Let's begin with a methionine. It sat on a helix of our target, a sulfite reductase from Alphaproteobacteria (possibly just one domain of it), and offered a binder a flexible, greasy side chain to fit around.

Here is the target: MTRRYTPKVVTANRLLAGDAVWLTEDDTWSTDMAEAELIEDEAHAQMRLLHAQSRPHEVVGAYLTDAAPGHDGPRPVHFREEFRTRGPSNRFHGKQAEG

And here is the starting design, a 94-residue minibinder: SEIEKRLEELIEILEEIERELKTSPKVSDEYIRELREMREEVRKAIGENPEEIIRVALEINRKFRKIKRYANISPRLQHRFYGKLYEIFKLALQ

Predicted complex (target, then binder):
């Protein structure tokens, strides 16, 4: 809460497929976190989140999560988010929900 | 109205960005023209319905993102720009 701003990505789950997705700078949803828009400004992040939330027919549960720059693109900072990147994030099978 | 005031403030921020970019010897005239077009688009949105305002704000964001890749805009001006867009979105979505 009182910490300095850290870069974020917008992430969600697809409405129908349920897999984890990340918002790209081209306003598309990707299953590859490395393609996500890494957002380094707090006001920018809030605007992107608000926009994602205004389109509920595409995704559910959009939220901001910490991310760091990586060699091939944004990478997870929290192990829960890292776990989501390892394959289909579908609670139906339970594999990606273990975190 | 409150949203029209914010649109006017966005125009002022775009003018400030243009002035900042004009002090750089490496900025292409193309990006200066694009900023001017963005200001005109915002001005035309004043008084429009919320759906049109949202469409314009999204377009303005898209154009700003492209300019930011190739022009050095100060972090403080970027923060002001995005903050104003957020305020406009929020008011239009009410």
């Amino acid at each position: 809460m009182t910490r300095r701003y850290t870069p974020k990505v917008v992430t969600a789950n697809r409405l129908l497929a349920g897999d984890a997705v990340w918002l790209t700078e081209d306003d598309t949803w990707s299953t590859d976190m490395a393609e996500a828009e890494l957002i380094e400004d707090e006001a920018h992040a809030q605007m992107r989140l608000l926009h994602a939330q205004s389109r509920p027919h595409e995704v559910v549960g959009a939220y901001l999560t910490d991310a760091a720059p990586g060699h091939d693109g944004p990478r997870p900072v929290h192990f829960r988010e890292e776990f989501r990147t390892r394959g289909p994030s579908n609670r139906f099978h339970g594999k990606q929900a273990e975190g | 109205s409150e949203i029209e005031k914010r649109l006017e403030e966005l125009i002022e921020i775009l003018e400030e960005i243009e002035r900042e970019l004009k002090t750089s010897p490496k900025v292409s005239d193309e990006y200066i023209r694009e900023l001017r077009e963005m200001r005109e688009e915002v001005r035309k949105a004043i008084g429009e319905n919320p759906e049109e305002i949202i469409r314009v704000a999204l377009e303005i964001n898209r154009k700003f993102r492209k300019i930011k890749r190739y022009a050095n805009i100060s972090p403080r001006l970027q923060h002001r720009f995005y903050g104003k867009l957020y305020e406009i979105f929020k008011l239009a979505l009410q």

Every structure and outcome I'll describe was computed, and none was confirmed by experiment.

That methionine was the target's M47, and the binder's N61, L85, Y86 and F89 all gathered around it. Along the binder's helix 4, H79 hydrogen-bonded to target D41, Y82 lay against A43 and H44, and L93 covered L50 and S54. From helix 3, binder L58 met target H51, while R62, R65 and R69 faced an acidic patch that included E25 and D27. Each round mutated the best design so far, which I'll call the parent sequence.

## Round 1

We start with G83→K + L85→A + F89→L in helix 4, which ranked better and became the parent sequence. The smaller A85 and L89 both still reached target M47, though L89 gave up H51, and K83 only grazed A43. On helix 3, R65 gained a salt bridge to target D27, and R69 one to D26. Less bulk may have let the binder settle differently, but I can't credit any single mutation.

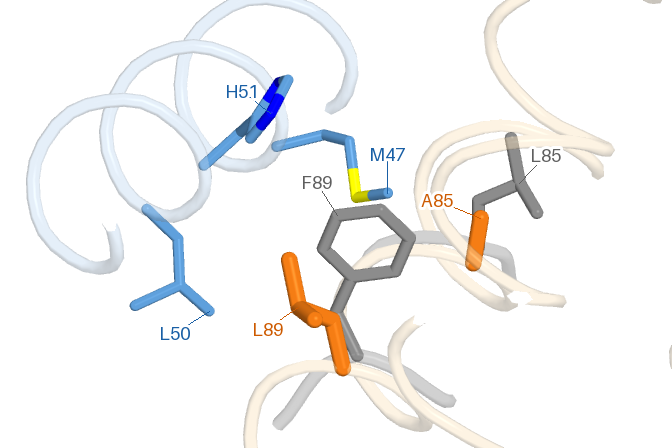
F89→L and L85→A beside target M47, L50 and H51, with old side chains gray, new ones orange and target residues blue. Dashes in these pictures mark polar contacts in a single prediction; a bond that most other predictions lack is treated as absent in the text.

## Round 2

R65→E + K68→R + L89→E ranked far worse. The binder could not be placed reliably, so we have only the old contacts: R65 had bridged to target D27, and L89 had rested on M47 and L50. Negative charge plausibly suited that hydrophobic pair poorly.

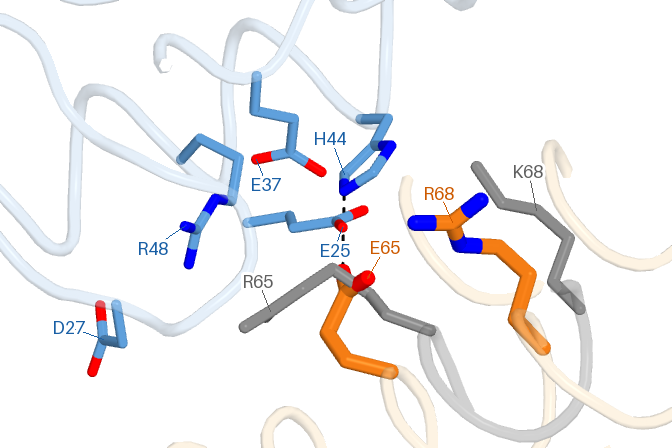
R65→E and K68→R near target E25, D27 and H44.

## Round 3

With R62→A + Y86→F + L89→W, the modelled interaction got much weaker. W89 still lay on target M47 and L50, but F86 lost L50 and the unchanged L93 lost S54. R62 had hardly been engaged. Perhaps the bulky tryptophan nudged its neighbors away from the target.

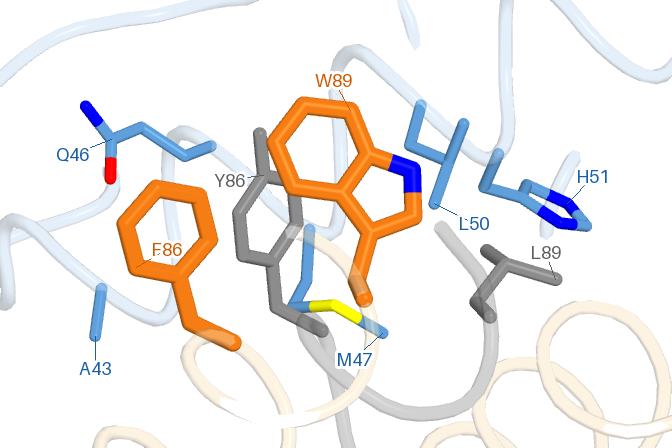
Y86→F and L89→W facing target Q46, M47 and L50.

## Round 4

Next came R65→E + K90→L + L93→V, and it ranked far worse. E65 lost the arginine's hydrogen bond to the target's E25 backbone and its salt bridge to D27, and binder R69 let go of E25. Neither L90 nor V93 held a steady contact, so both helices had lost ground.

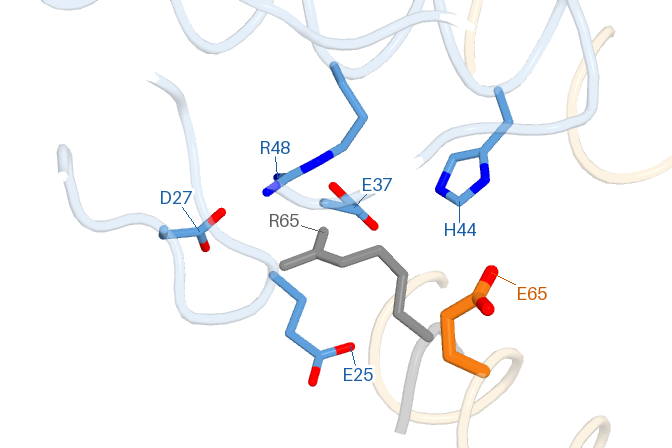
R65→E among target E25, D27, E37, H44 and R48.

## Round 5

R65→D + Y82→H + L89→N ranked about the same, and the parent sequence stayed. D65 sat near the like charge of target E37, and N89 lost M47. However, H82 kept the tyrosine's partners, and both D65 and binder K68 formed hydrogen bonds to target H44. Those gains may have offset the losses.

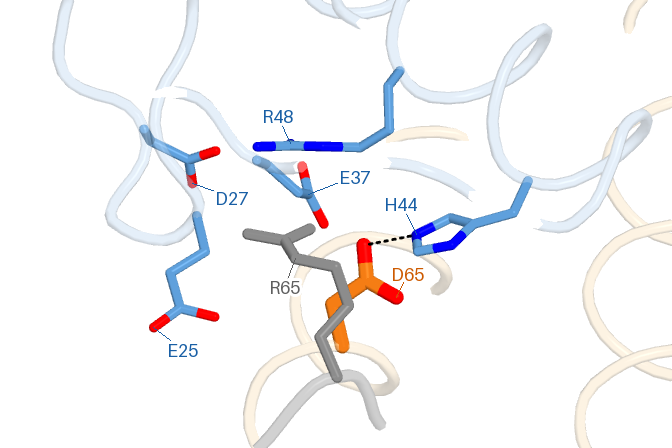
R65→D near target E37, H44 and R48.

## Round 6

The combination R65→F + R69→G + L93→V ranked far worse, and no dependable arrangement of the complex emerged. The two arginines had paired with target E25, D26 and D27, which neither phenylalanine nor glycine could do through charge. Glycine may also have loosened helix 3, while valine shortened the reach of position 93.

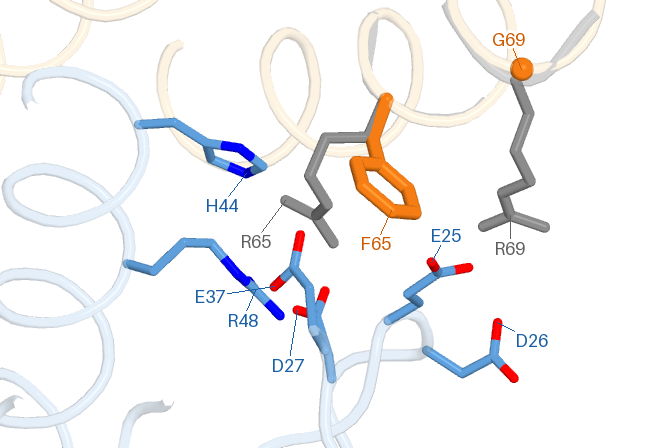
R65→F and R69→G, laid onto the parent sequence's pose, near target E25, D26 and D27.

## Round 7

A85→L + L89→F + L93→V restored two starting residues alongside a valine, and the modelled interaction got weaker. F89 regained target H51, but V93 lost S54, and the salt bridges gained in round 1 disappeared. That fitted the idea that bulk on helix 4 affected how helix 3 sat, although the valine could also have been responsible.

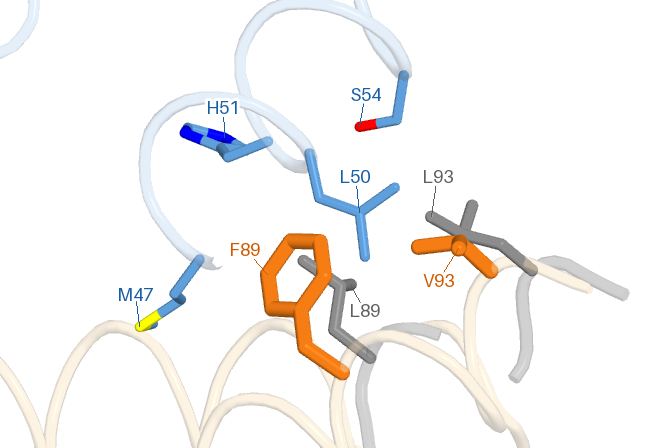
L89→F and L93→V along target M47, L50, H51 and S54.

## Round 8

With I54→E + L58→V + P75→K, the modelled interaction got stronger, and this became the parent sequence. On helix 3, binder E54 brushed target S54 and V58 stayed on H51, while K75 on helix 4 found no lasting partner. Binder L89 now reached H51 too. The smaller valine may have made room, but the mutations were never separated.

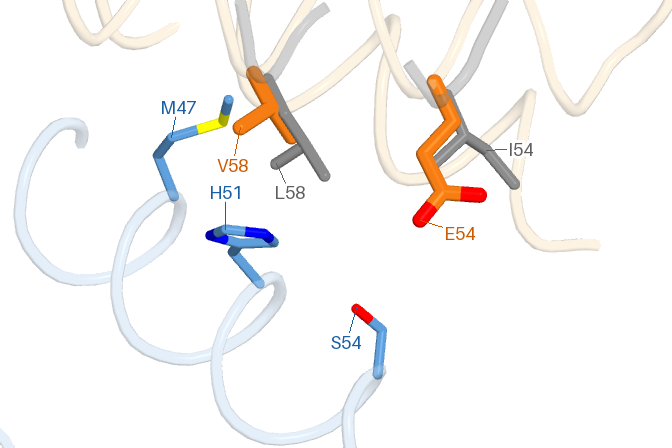
L58→V and I54→E beside target M47, H51 and S54.

## Round 9

E30→K + K63→R + R65→K left the ranking essentially unchanged and was not kept. Positions 30 and 63 lay off the interface. By now R65 bridged to both D27 and E37 on the target; lysine kept E37 and the E25 backbone bond but lost D27. Here it seemed an adequate substitute.

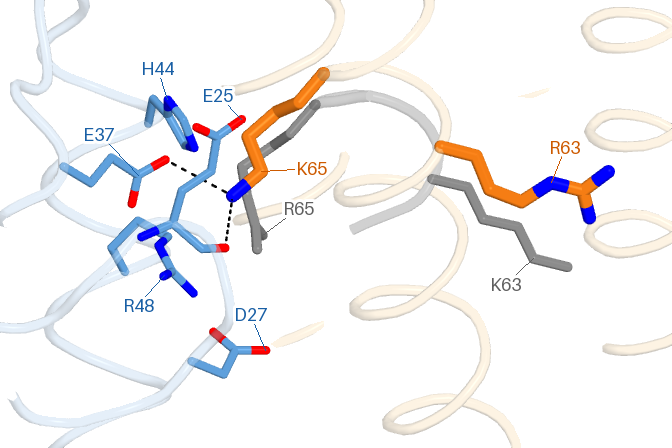
R65→K and K63→R with target E25, D27 and E37.

## Round 10

V27→T + N49→S + K63→R ranked level with the parent sequence, which stayed in place. Binder positions 27 and 49 were in loops and 63 was on helix 3. None steadily touched the target before or after, which probably explains the tie.

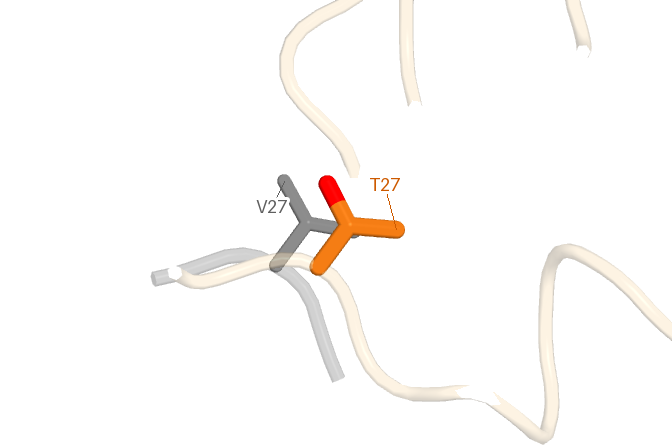
V27→T, with no target residue close enough to draw.

## Round 11

L14→I + S28→E + R65→K ranked worse. K65 again bridged to target E37, but this time it lost the E25 backbone bond as well as D27. Since lysine was tolerated in round 9, the mutations in helix 1 and the loop may have acted indirectly. Neither contacted the target, so the cause remained unclear.

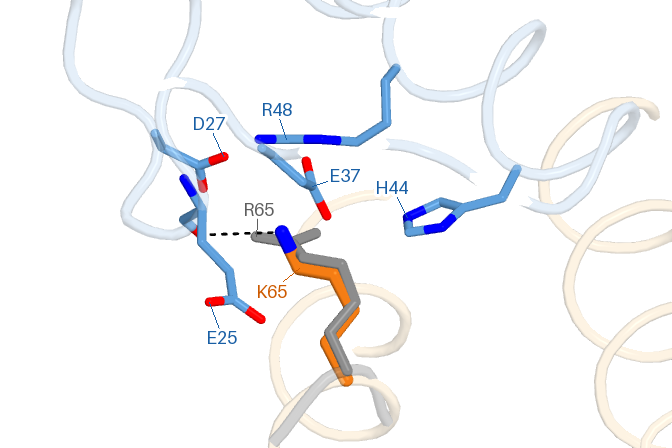
R65→K near target E25, E37 and H44.

## Round 12

After V58→T + N61→M + L89→Q, the modelled interaction was much weaker. Look at target H51: V58 and L89 had both leaned on it, whereas T58 only skimmed it and Q89 left it. M61 added contact with target H44, and binder E54 bridged to R55, but these apparently could not make up for the lost nonpolar packing.

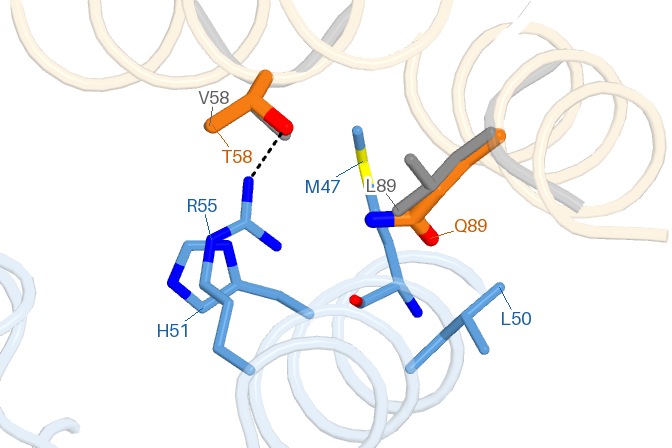
L89→Q and V58→T around target M47, L50, H51 and R55.

## Round 13

R65→W + Y86→H + L93→M ranked far worse, leaving no trustworthy structure to inspect. Tryptophan could not replace the salt bridges of R65, and the other mutations altered two residues that had covered target L50. Disturbing both regions together may have been too much.

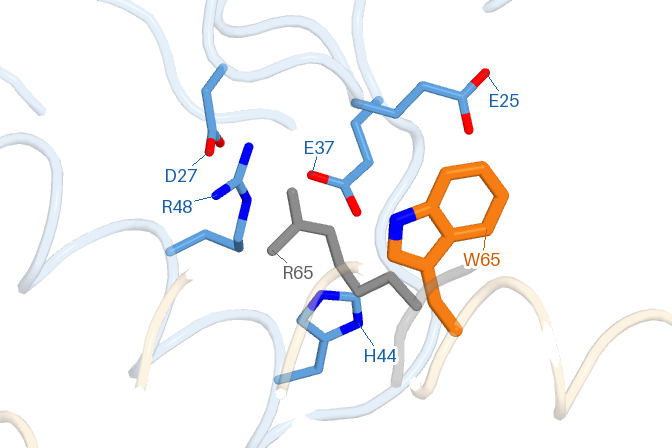
R65→W with target E25, D27, E37 and R48.

## Round 14

For N61→E + Y86→R + K90→R, the modelled interaction got weaker. E61 stayed on target M47 and added a hydrogen bond to H44. But R86 lost the tyrosine's contact with target L50, and R90 only grazed that leucine, where K90 had lain against it. Uncovering L50 was a plausible cost.

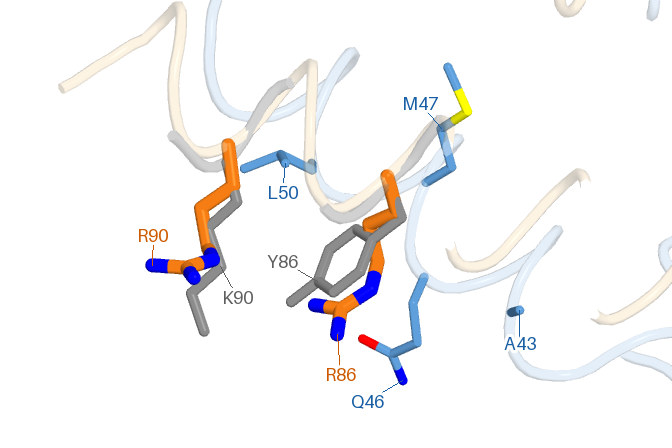
Y86→R and K90→R facing target Q46, M47 and L50.

## Round 15

A57→P + V58→M + R65→E ranked about the same and was not carried forward. E65 lost the arginine's polar bonds, P57 put a proline into helix 3, and binder A85 and L89 came off target M47. M58 reached M47 while keeping H51, which may have compensated, but the contacts didn't fully explain this tolerance.

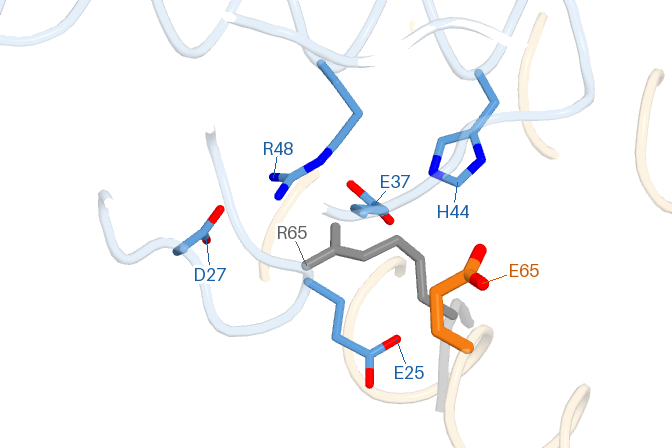
R65→E beside target D27, E37 and H44.

## Round 16

Then R62→P + L89→F + L93→F ranked far worse. Despite their size, F89 lost target H51 and F93 found no stable contact. Binder V58 also left H51, and K90 left L50. The rings may have fitted poorly, or the proline may have distorted helix 3.

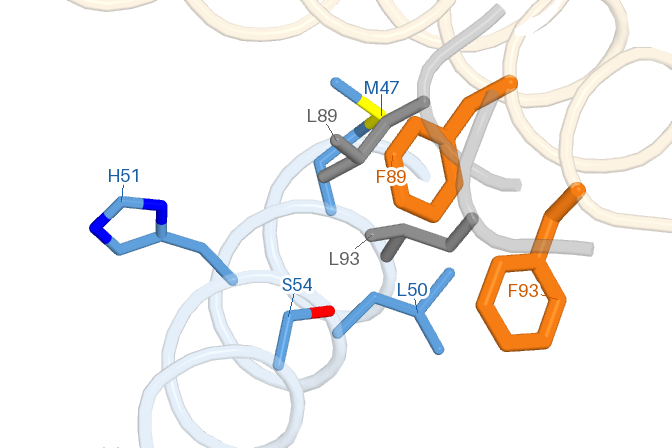
L89→F and L93→F along target M47, L50, H51 and S54.

## Round 17

H79→W + Y86→K + L93→E ranked far worse, and the binder's position became uncertain. H79 had hydrogen-bonded to target D41, while Y86 and L93 had shielded L50. Charged side chains were probably poor company for that leucine, and tryptophan may not have fitted beside D41.

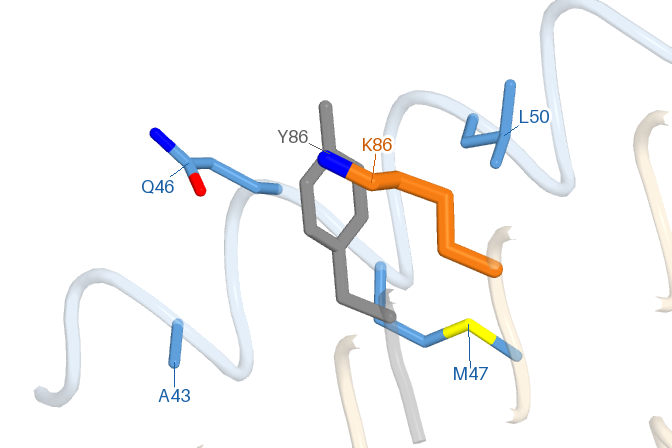
Y86→K near target A43, Q46, M47 and L50.

So the best design was the one from round 8, carrying I54→E + L58→V + P75→K + G83→K + L85→A + F89→L. It ranked far better than the start, and its interface was predicted with confidence.

Here is its sequence: SEIEKRLEELIEILEEIERELKTSPKVSDEYIRELREMREEVRKAIGENPEEIERVAVEINRKFRKIKRYANISKRLQHRFYKKAYEILKLALQ

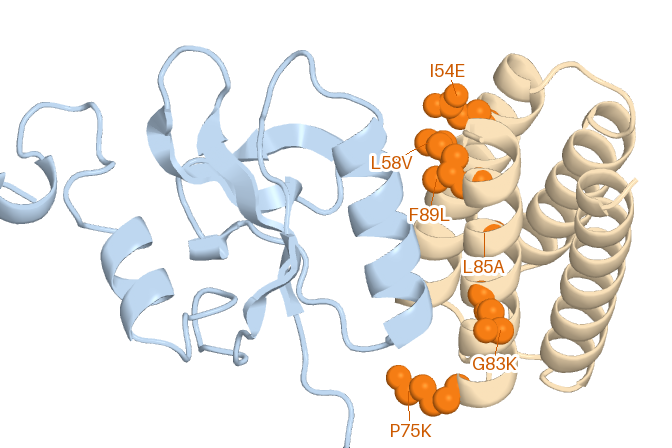
The whole final complex, with the target pale blue, the binder pale orange and side chains that differ from the start as orange spheres.

What, then, did this target want? The predictions favored a largely nonpolar face over its M47, L50 and H51, with modest side chains at binder V58, A85 and L89, supported by N61 and K90. They favored tyrosine at 86 and leucine at 93: every variant that replaced either ranked worse, though always alongside other mutations. Binder H79 supplied a hydrogen bond to target D41, and Y82 a ring against A43 and H44.

At the target's acidic patch, the best-ranked design offered R65 and R69. Position 65 had some latitude, since lysine and even acidic residues tied in certain combinations, whereas both variants with an aromatic there ranked far worse. The predictions argued most consistently against large rings at binder position 89, and against combinations that replaced the side chains covering the target's L50 at positions 86 and 93, or pulled both 58 and 89 away from its H51.